Mutating a minibinder against phosphoglycolate phosphatase

The target is phosphoglycolate phosphatase from Kiloniella.

Target sequence: MTKRNVLVFDLDGTLIESAPDLALSLQILLKSEGRREPDLVEVKSMIGDGATKLVERGYAATGAALSKEELKEKVKKFLDIYSENLVVETHLYENCRRVLESLKAAGWKLLICTNKPYAPTLEIMNRFNLNGLFDKAVGGDSYTVKKPDPDHILKLLEETGFNPEQAIMIGDGVNDVLAAKNAGIPSILFTHGYGTEAAKAQNPDIIIDGFHQLESAISNLA

Starting binder sequence: SDDPNESPADREARKQRYVESFLRMLKLWKRRKAQLKEKRAEGDAEGAAEKKSEARSLRKALFYKMELIQRRFGDVSEYFTEADLEDDDDQ

This is the structural model for those sequences.
Amino acid sequence: MTKRNVLVFDLDGTLIESAPDLALSLQILLKSEGRREPDLVEVKSMIGDGATKLVERGYAATGAALSKEELKEKVKKFLDIYSENLVVETHLYENCRRVLESLKAAGWKLLICTNKPYAPTLEIMNRFNLNGLFDKAVGGDSYTVKKPDPDHILKLLEETGFNPEQAIMIGDGVNDVLAAKNAGIPSILFTHGYGTEAAKAQNPDIIIDGFHQLESAISNLA
Amino acid sequence: SDDPNESPADREARKQRYVESFLRMLKLWKRRKAQLKEKRAEGDAEGAAEKKSEARSLRKALFYKMELIQRRFGDVSEYFTEADLEDDDDQ
């Protein structure tokens, strides 16, 4: 008999609308080198696979692709810029805090599993005062693997004392649905994020449009 | 972009977040310039080259961000001085 009692959340496109600040940071980097600036819609399609992939895709879309060594340098520059643009336009999605507080009060344990690097993840959690709600967060650089590898979720659950049978994965992208599926964990997909079309094709267990629907969706899986 | 339903108070709060972000980038740039001088004093040519590249990139980012803020919100020169923007190493 398995009771679900732990929720694993993605960050970008799930808890926070962060694409404008990611886009601003990428645009500044690219423009500083004489490249065109991809617009917000284009940048949203690049988000979800971590900072290295975001930068790689930004350069590939705007000119000559980068070598491995060039990419390392540009990612470092991107993170310097982004570290000062983390919360300019970034905000929690509507009803996010209220629903998270309600879930915690109902006894749910809350975790973050994101492909975003850990340092900006922690700073965003501090800026939005989320540390009291989440027992643990891991970034794309916290382990040797990241989503869609199921071990990104499974190691987090093990470290916090939970089995996969106790968990629900909540995200907005392909990597969330695939990581959950490969881990044997049900998934809830938000449509307010960045990877909805491709993620739907991976057959998430429930699809919702906003936090106002999250508690009901969890109840249907619990 | 501009939200026609944004209140003047919300617009001012948004402007202040952009200005604060700019001022944090200014502080980071000054820190990279200080690190560059430190690496040169140590005789660390590789470290100095790295800090120079970082400082140059941040300076470009600062001016692009200032241009963006001023286009969107108008003149923001009241929040910093000309001395804050000086780069005695690139002159």
């Amino acid at each position: 008999m398995t009771k679900r009692n732990v929720l694993v959340f993605d960050l970008d496109g799930t808890l926070i609308e962060s694409a404008p600040d990611l886009a601003l940071s990428l645009q500044i980097l690219l423009k500083s080198e004489g490249r065109r600036e991809p617009d917000l819609v284009e940048v949203k399609s690049m988000i979800g696979d971590g900072a290295t992939k975001l930068v790689e895709r930004g350069y590939a879309a705007t000119g000559a692709a980068l070598s491995k060594e060039e990419l390392k340098e540009k990612v470092k520059k991107f993170l310097d810029i982004y570290s000062e643009n983390l919360v300019v336009e970034t905000h929690l999605y509507e009803n996010c805090r209220r629903v998270l507080e309600s879930l915690k009060a109902a006894g749910w344990k809350l975790l973050i599993c994101t492909n975003k690097p850990y340092a900006p993840t922690l700073e965003i959690m501090n800026r939005f005062n989320l540390n009291g709600l989440f027992d643990k967060a891991v970034g794309g650089d916290s382990y040797t693997v990241k989503k869609p590898d199921p071990d990104h979720i499974l190691k987090l659950l093990e470290e916090t004392g939970f089995n996969p049978e106790q968990a629900i994965m909540i995200g907005d992208g392909v990597n969330d649905v695939l990581a959950a599926k490969n881990a044997g964990i049900p998934s809830i997909l938000f449509t307010h994020g960045y990877g909805t079309e491709a993620a739907k094709a991976q057959n998430p267990d429930i699809i919702i449009d906003g936090f106002h629907q999250l508690e009901s969706a969890i109840s249907n899986l619990a | 972009s501009d939200d026609p339903n944004e209140s003047p108070a919300d617009r001012e709060a948004r402007k202040q977040r952009y200005v604060e972000s700019f001022l944090r980038m200014l502080k980071l740039w000054k820190r990279r310039k200080a690190q560059l001088k430190e690496k040169r004093a140590e005789g660390d040519a590789e470290g100095a080259a790295e800090k120079k590249s970082e400082a140059r990139s941040l300076r470009k980012a600062l001016f692009y961000k200032m241009e963006l803020i001023q286009r969107r919100f108008g003149d923001v020169s009241e929040y910093f001085t000309e001395a804050d923007l000086e780069d005695d190493d690139d002159q």

All structures and binding outcomes here are computational predictions, and none comes from an assay.

Binder R14, on helix 1, forms a salt bridge with E89 in a target loop. What does R14→S do?

Result: The predicted effect is strongly negative, and the binder cannot be placed reliably. Serine is short and uncharged, so it probably cannot hold the glutamate. The starting design remains the running best, the base for each new design until one improves on it.

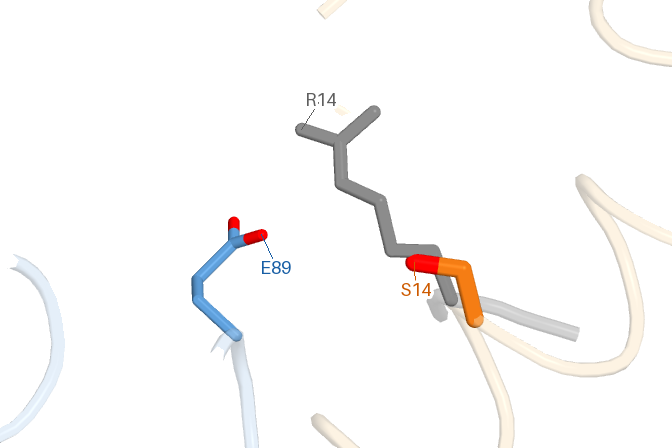
R14→S beside target E89, with the old side chain gray, the new one orange and target residues blue. These views use one predicted model apiece and draw its polar contacts as dashes; the text counts only contacts that most of the models share.

On helix 2, binder K60 rests against target S32. How does K60→S fare?

Result: The modelled interaction gets weaker. The new serine still touches target S32, so the contacts do not explain the loss.

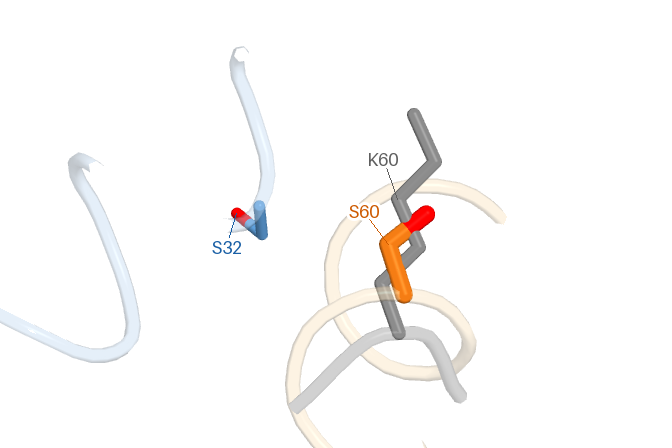
K60→S beside target S32.

Binder L28, on helix 1, lies against D80 and E84 of a target helix. What follows from L28→V?

Result: The mutation is computed to be highly unfavorable, leaving no dependable pose. Valine is shorter and branches near the backbone, so it may reach the target poorly and suit the helix less well.

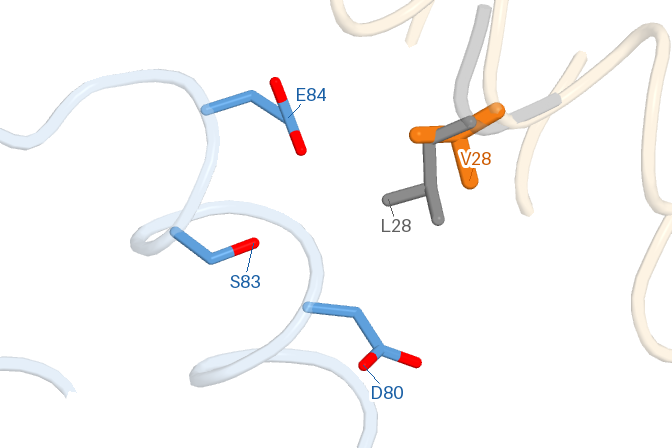
L28→V with target D80, S83 and E84.

Binder Y18, on helix 1, packs against target V88 and E89 and hydrogen bonds to the latter. What happens when Y18→F removes its hydroxyl?

Result: The predicted effect is negative. Phenylalanine keeps the packing but loses the hydrogen bond, which is the likely cost.

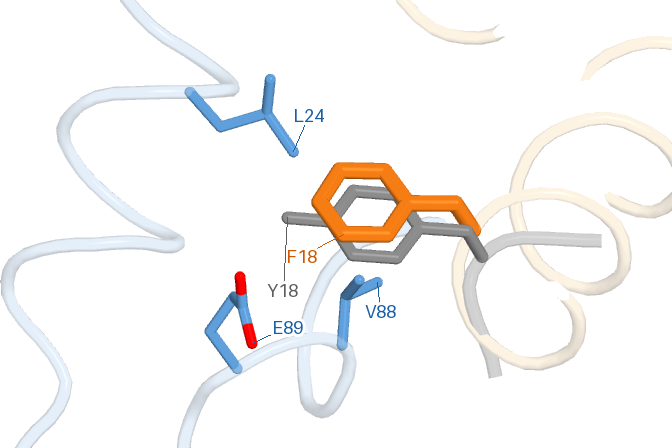
Y18→F with target L24, V88 and E89.

On helix 2, binder K65 hydrogen bonds to target N85, and binder L68 touches target L24. What do K65→N and L68→R do together?

Result: The modelled interaction gets much weaker, and the binder's placement becomes uncertain. A shorter side chain at 65 or a charge beside the target's leucine could be responsible, but this design cannot separate them.

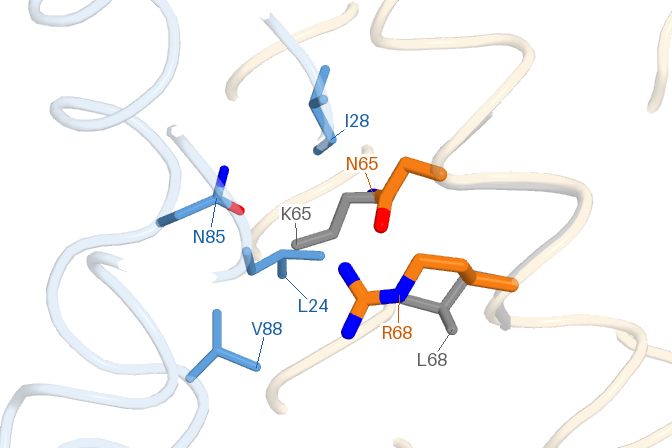
K65→N and L68→R laid onto the earlier pose, with target L24, I28, N85 and V88.

Binder S21, on helix 1, hydrogen bonds to target N85 and the backbone of target E84. How does S21→A compare?

Result: The predicted effect is about neutral, and the running best keeps serine. Alanine sits against target N85 without either hydrogen bond, suggesting that those bonds add little overall.

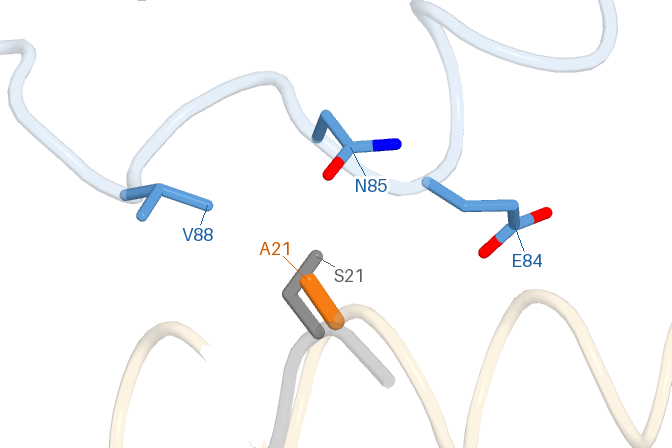
S21→A with target E84, N85 and V88.

What if that same serine, beside target E84 and N85, undergoes S21→R?

Result: This is computed to be very unfavorable, with no convincing bound arrangement. Since alanine is tolerated, the likely problem is fitting a long, charged side chain into a tight space.

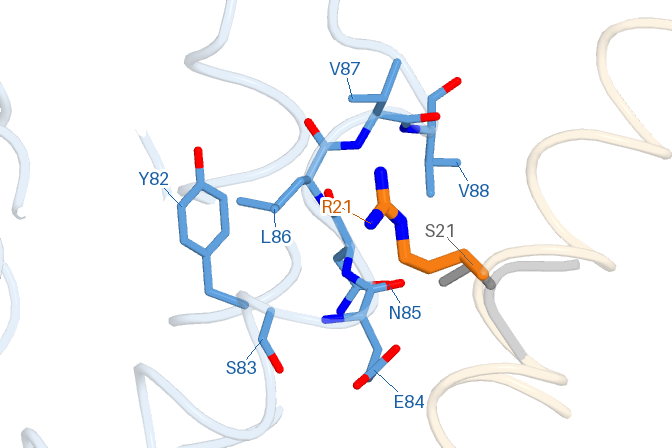
S21→R laid onto the earlier pose, with target residues Y82 through V88.

Back at binder R14 and its salt bridge to target E89, what is the effect of R14→H?

Result: The modelled interaction weakens. Histidine touches target E89 and hydrogen bonds to it, but the salt bridge is gone. The loss is milder than with serine, suggesting that a polar contact partly replaces the charge pair.

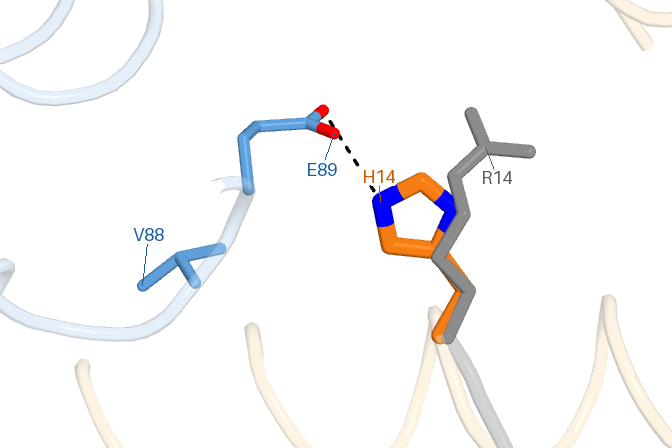
R14→H with target V88 and E89.

Binder Y64, on helix 2, leans on target K31. What comes of Y64→D?

Result: The predicted effect is sharply negative, and no reliable complex emerges. Aspartate might have paired with the lysine, but it may instead be costly to shield from water, or be repelled by nearby target E37.

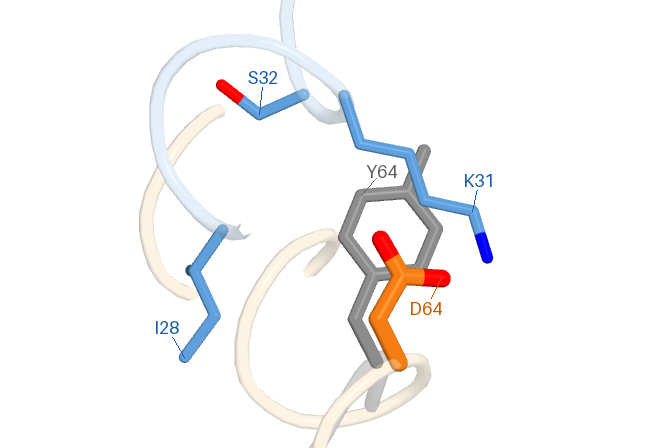
Y64→D with target I28, K31 and S32.

Binder R17, on helix 1, hydrogen bonds to the backbone of target V88. How does R17→I turn out?

Result: The modelled interaction becomes far weaker, without a trustworthy pose. Isoleucine's side chain cannot donate a hydrogen bond, so an anchor on the target loop is probably lost.

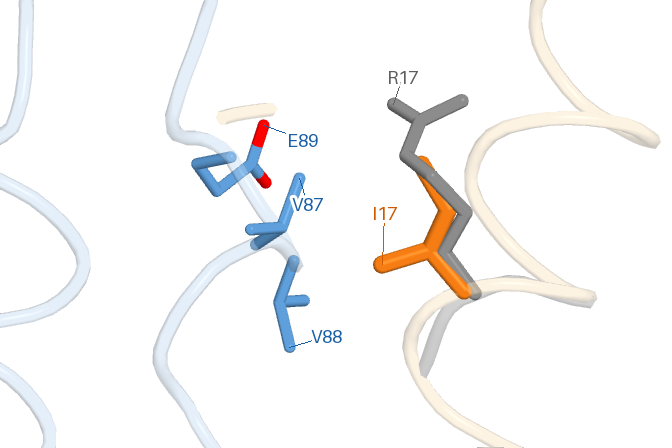
R17→I laid onto the earlier pose, with target V87, V88 and E89.

Binder L68 makes a nonpolar contact with target L24. What does L68→K do?

Result: The mutation is computed to be strongly unfavorable, and the binding position is unresolved. As in the design with arginine here, a charge seems poorly suited to this hydrophobic patch.

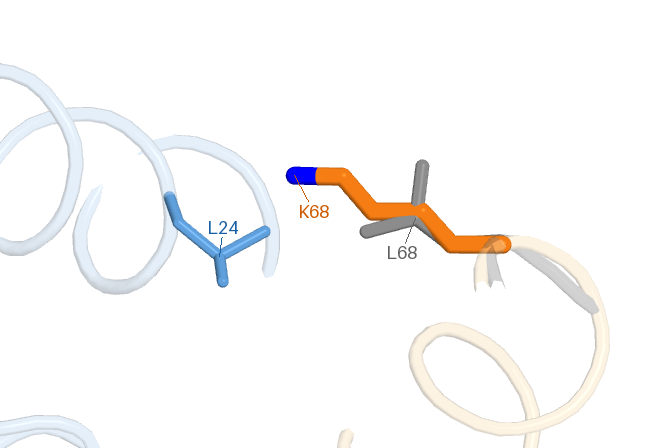
L68→K laid onto the earlier pose, beside target L24.

Binder R24, on helix 1, meets target E84 through packing, a salt bridge and a hydrogen bond to its backbone, and lies near the like-charged target R127. Binder K65 hydrogen bonds to target N85. What happens with R24→N and K65→F together?

Result: The predicted effect is positive, and both mutations enter the running best. Binder N24 touches target N85, while F65 packs against target I28 and L86. Binder M25 shifts from target E84 to I81, and binder S21 loses its bond to the target backbone. Added hydrophobic packing and relief of charge repulsion may both help, though this design isolates neither.

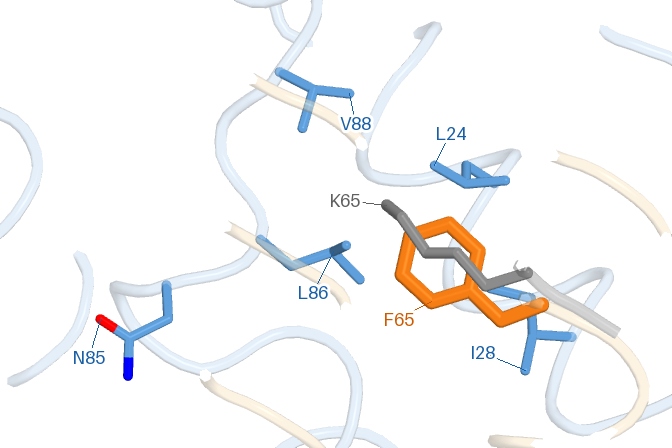
K65→F with target L24, I28, N85, L86 and V88.

Binder Y18 now contacts target L24, V88 and E89, hydrogen bonding to the last. Binder Y64 contacts target I28, K31 and E37, also hydrogen bonding to the last. How do Y18→R and Y64→S fare as a pair?

Result: The modelled interaction gets much weaker. Binder R18 keeps the packing and bridges to target D21 but loses the hydrogen bond to target E89. Binder S64 touches target K31 and S32, bonding to the latter's backbone. Elsewhere some packing is gained, but binder L28 and R32 let go of target D80, and binder E50 loses a salt bridge to target K76. These losses may outweigh the gains.

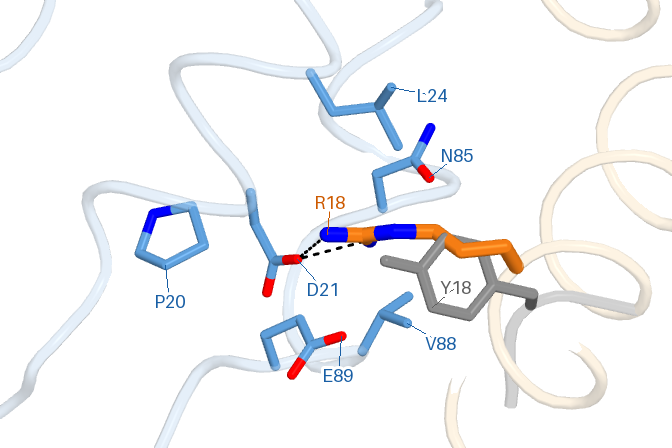
Y18→R with target D21, L24, V88 and E89 among its neighbors.

In the running best, binder L28 touches target D80, and binder F65 touches target I28 and L86. What about L28→I with F65→W?

Result: The pair is computed to be unfavorable. The binder adopts a different pose, with W65 on target A119, L122 and E123, and its I28 only grazing target Y118 and K136. Either mutation may fit the original site poorly.

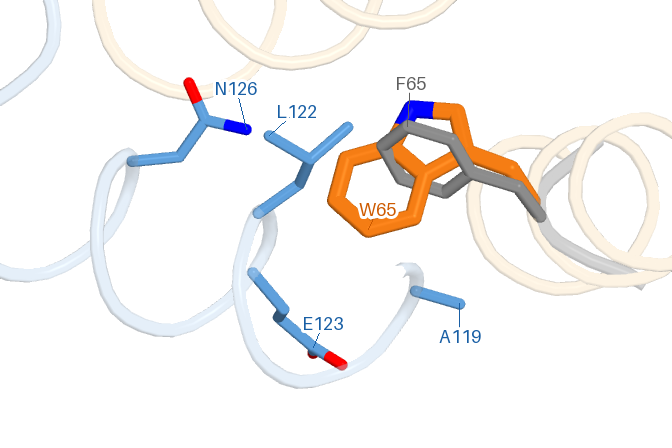
F65→W, with the old binder laid onto the new pose, near target A119, L122, E123 and N126.

With binder L28 still resting on target D80, what does L28→K do?

Result: The modelled interaction gets stronger, and K28 joins the running best. It packs against target D80 and E84, forms salt bridges with both, and hydrogen bonds to target S83 and the D80 backbone. Binder S21 and M25 regain their contacts with target E84, and binder F65 reaches target L24. Lysine probably preserves leucine's packing while adding a charge that suits this acidic patch.

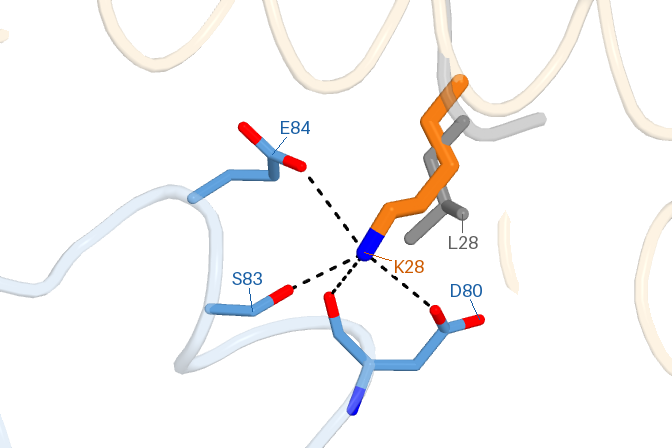
L28→K with target D80, S83 and E84.

Binder F65 now sits against target L24, I28 and N85. What follows when F65→K restores the starting residue?

Result: The predicted effect is negative. Lysine touches target I28 and hydrogen bonds to target N85, but neither it nor binder L68 contacts target L24, and binder M25 leaves target I81. This single mutation suggests that the ring's packing is worth more than the hydrogen bond.

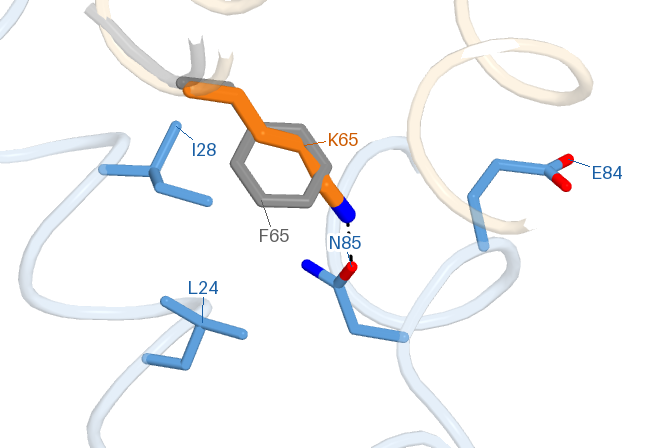
F65→K with target L24, I28, E84 and N85.

Binder Y64 lies against target Q27, I28 and K31 and hydrogen bonds to target E37. What does Y64→S do here?

Result: It is computed to be favorable and is carried forward. Serine contacts target I28, K31 and S32 and hydrogen bonds to the S32 backbone. Binder E67 gains contact with target K31, and binder L68 moves from target L24 to Q27 and I28. A small side chain may let the helices settle closer. This points to Y18→R as the likely problem in the earlier pair, although that design also lacked binder K28.

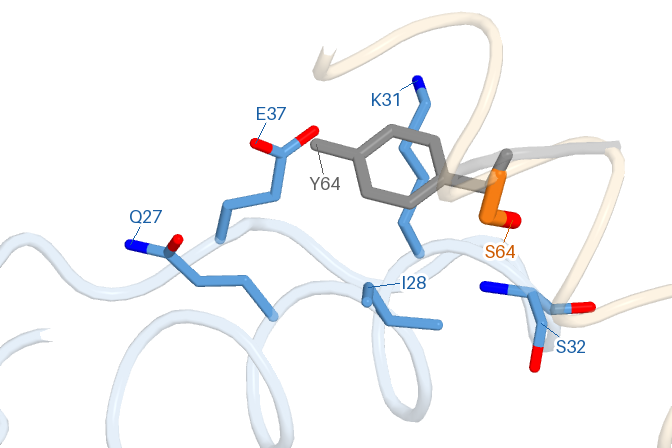
Y64→S with target Q27, I28, K31, S32 and E37.

Binder F65 still packs against target L24, I28 and N85. How does F65→W fare alone?

Result: The modelled interaction gets weaker, so phenylalanine stays. Tryptophan keeps contact with target L24 and I28 but loses N85, perhaps because its larger ring fits less snugly.

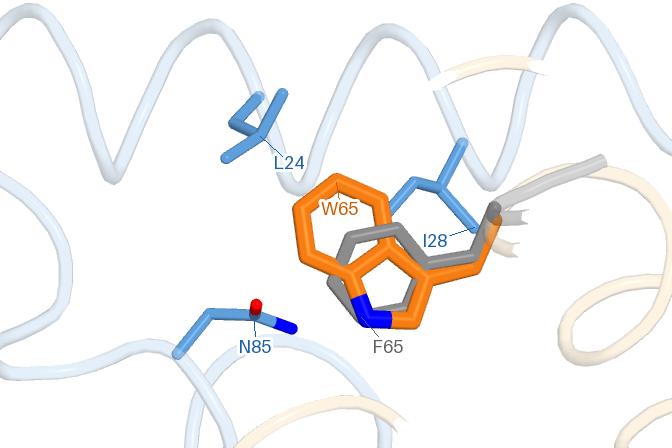
F65→W with target L24, I28 and N85.

The best design overall carries R24→N, L28→K, Y64→S and K65→F. Its modelled interaction is much stronger than the starting design's, and its interface is predicted with confidence.

Final binder sequence: SDDPNESPADREARKQRYVESFLNMLKKWKRRKAQLKEKRAEGDAEGAAEKKSEARSLRKALFSFMELIQRRFGDVSEYFTEADLEDDDDQ

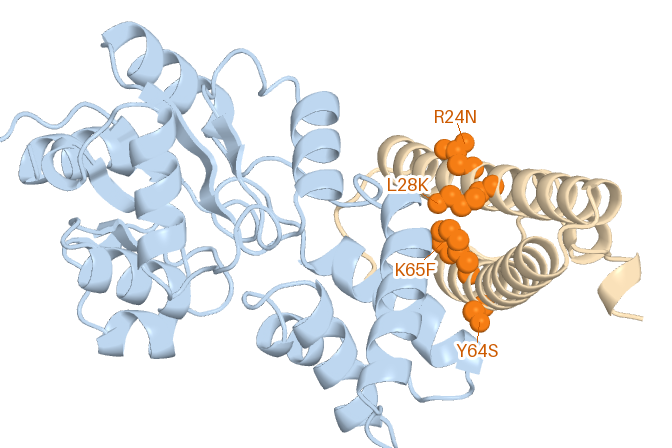
The final complex, with the target pale blue, the binder pale orange and side chains that differ from the start as orange spheres.

Along binder helix 1, the predictions favor side chains that complement the target's acidic residues. Binder R14, R17 and Y18 hold the target loop at V88 and E89 through positive charge, packing and hydrogen bonds. A long, positive K28 serves target D80 and E84, and position 21 is best kept small, as serine or alanine. Binder R32 and, from helix 2, R72 add salt bridges to target D80 and E89 respectively, though neither is tested, and binder N24 is never tested alone.

Along helix 2, the predictions favor phenylalanine at 65 and leucine at 68 against the target's hydrophobic patch around L24 and I28, with a small, neutral serine at 64 and lysine kept at 60. They disfavor aspartate at 64, positive charge at 65 or 68, tryptophan at 65, arginine at 21, valine at 28, and removing the groups that bond to the target loop.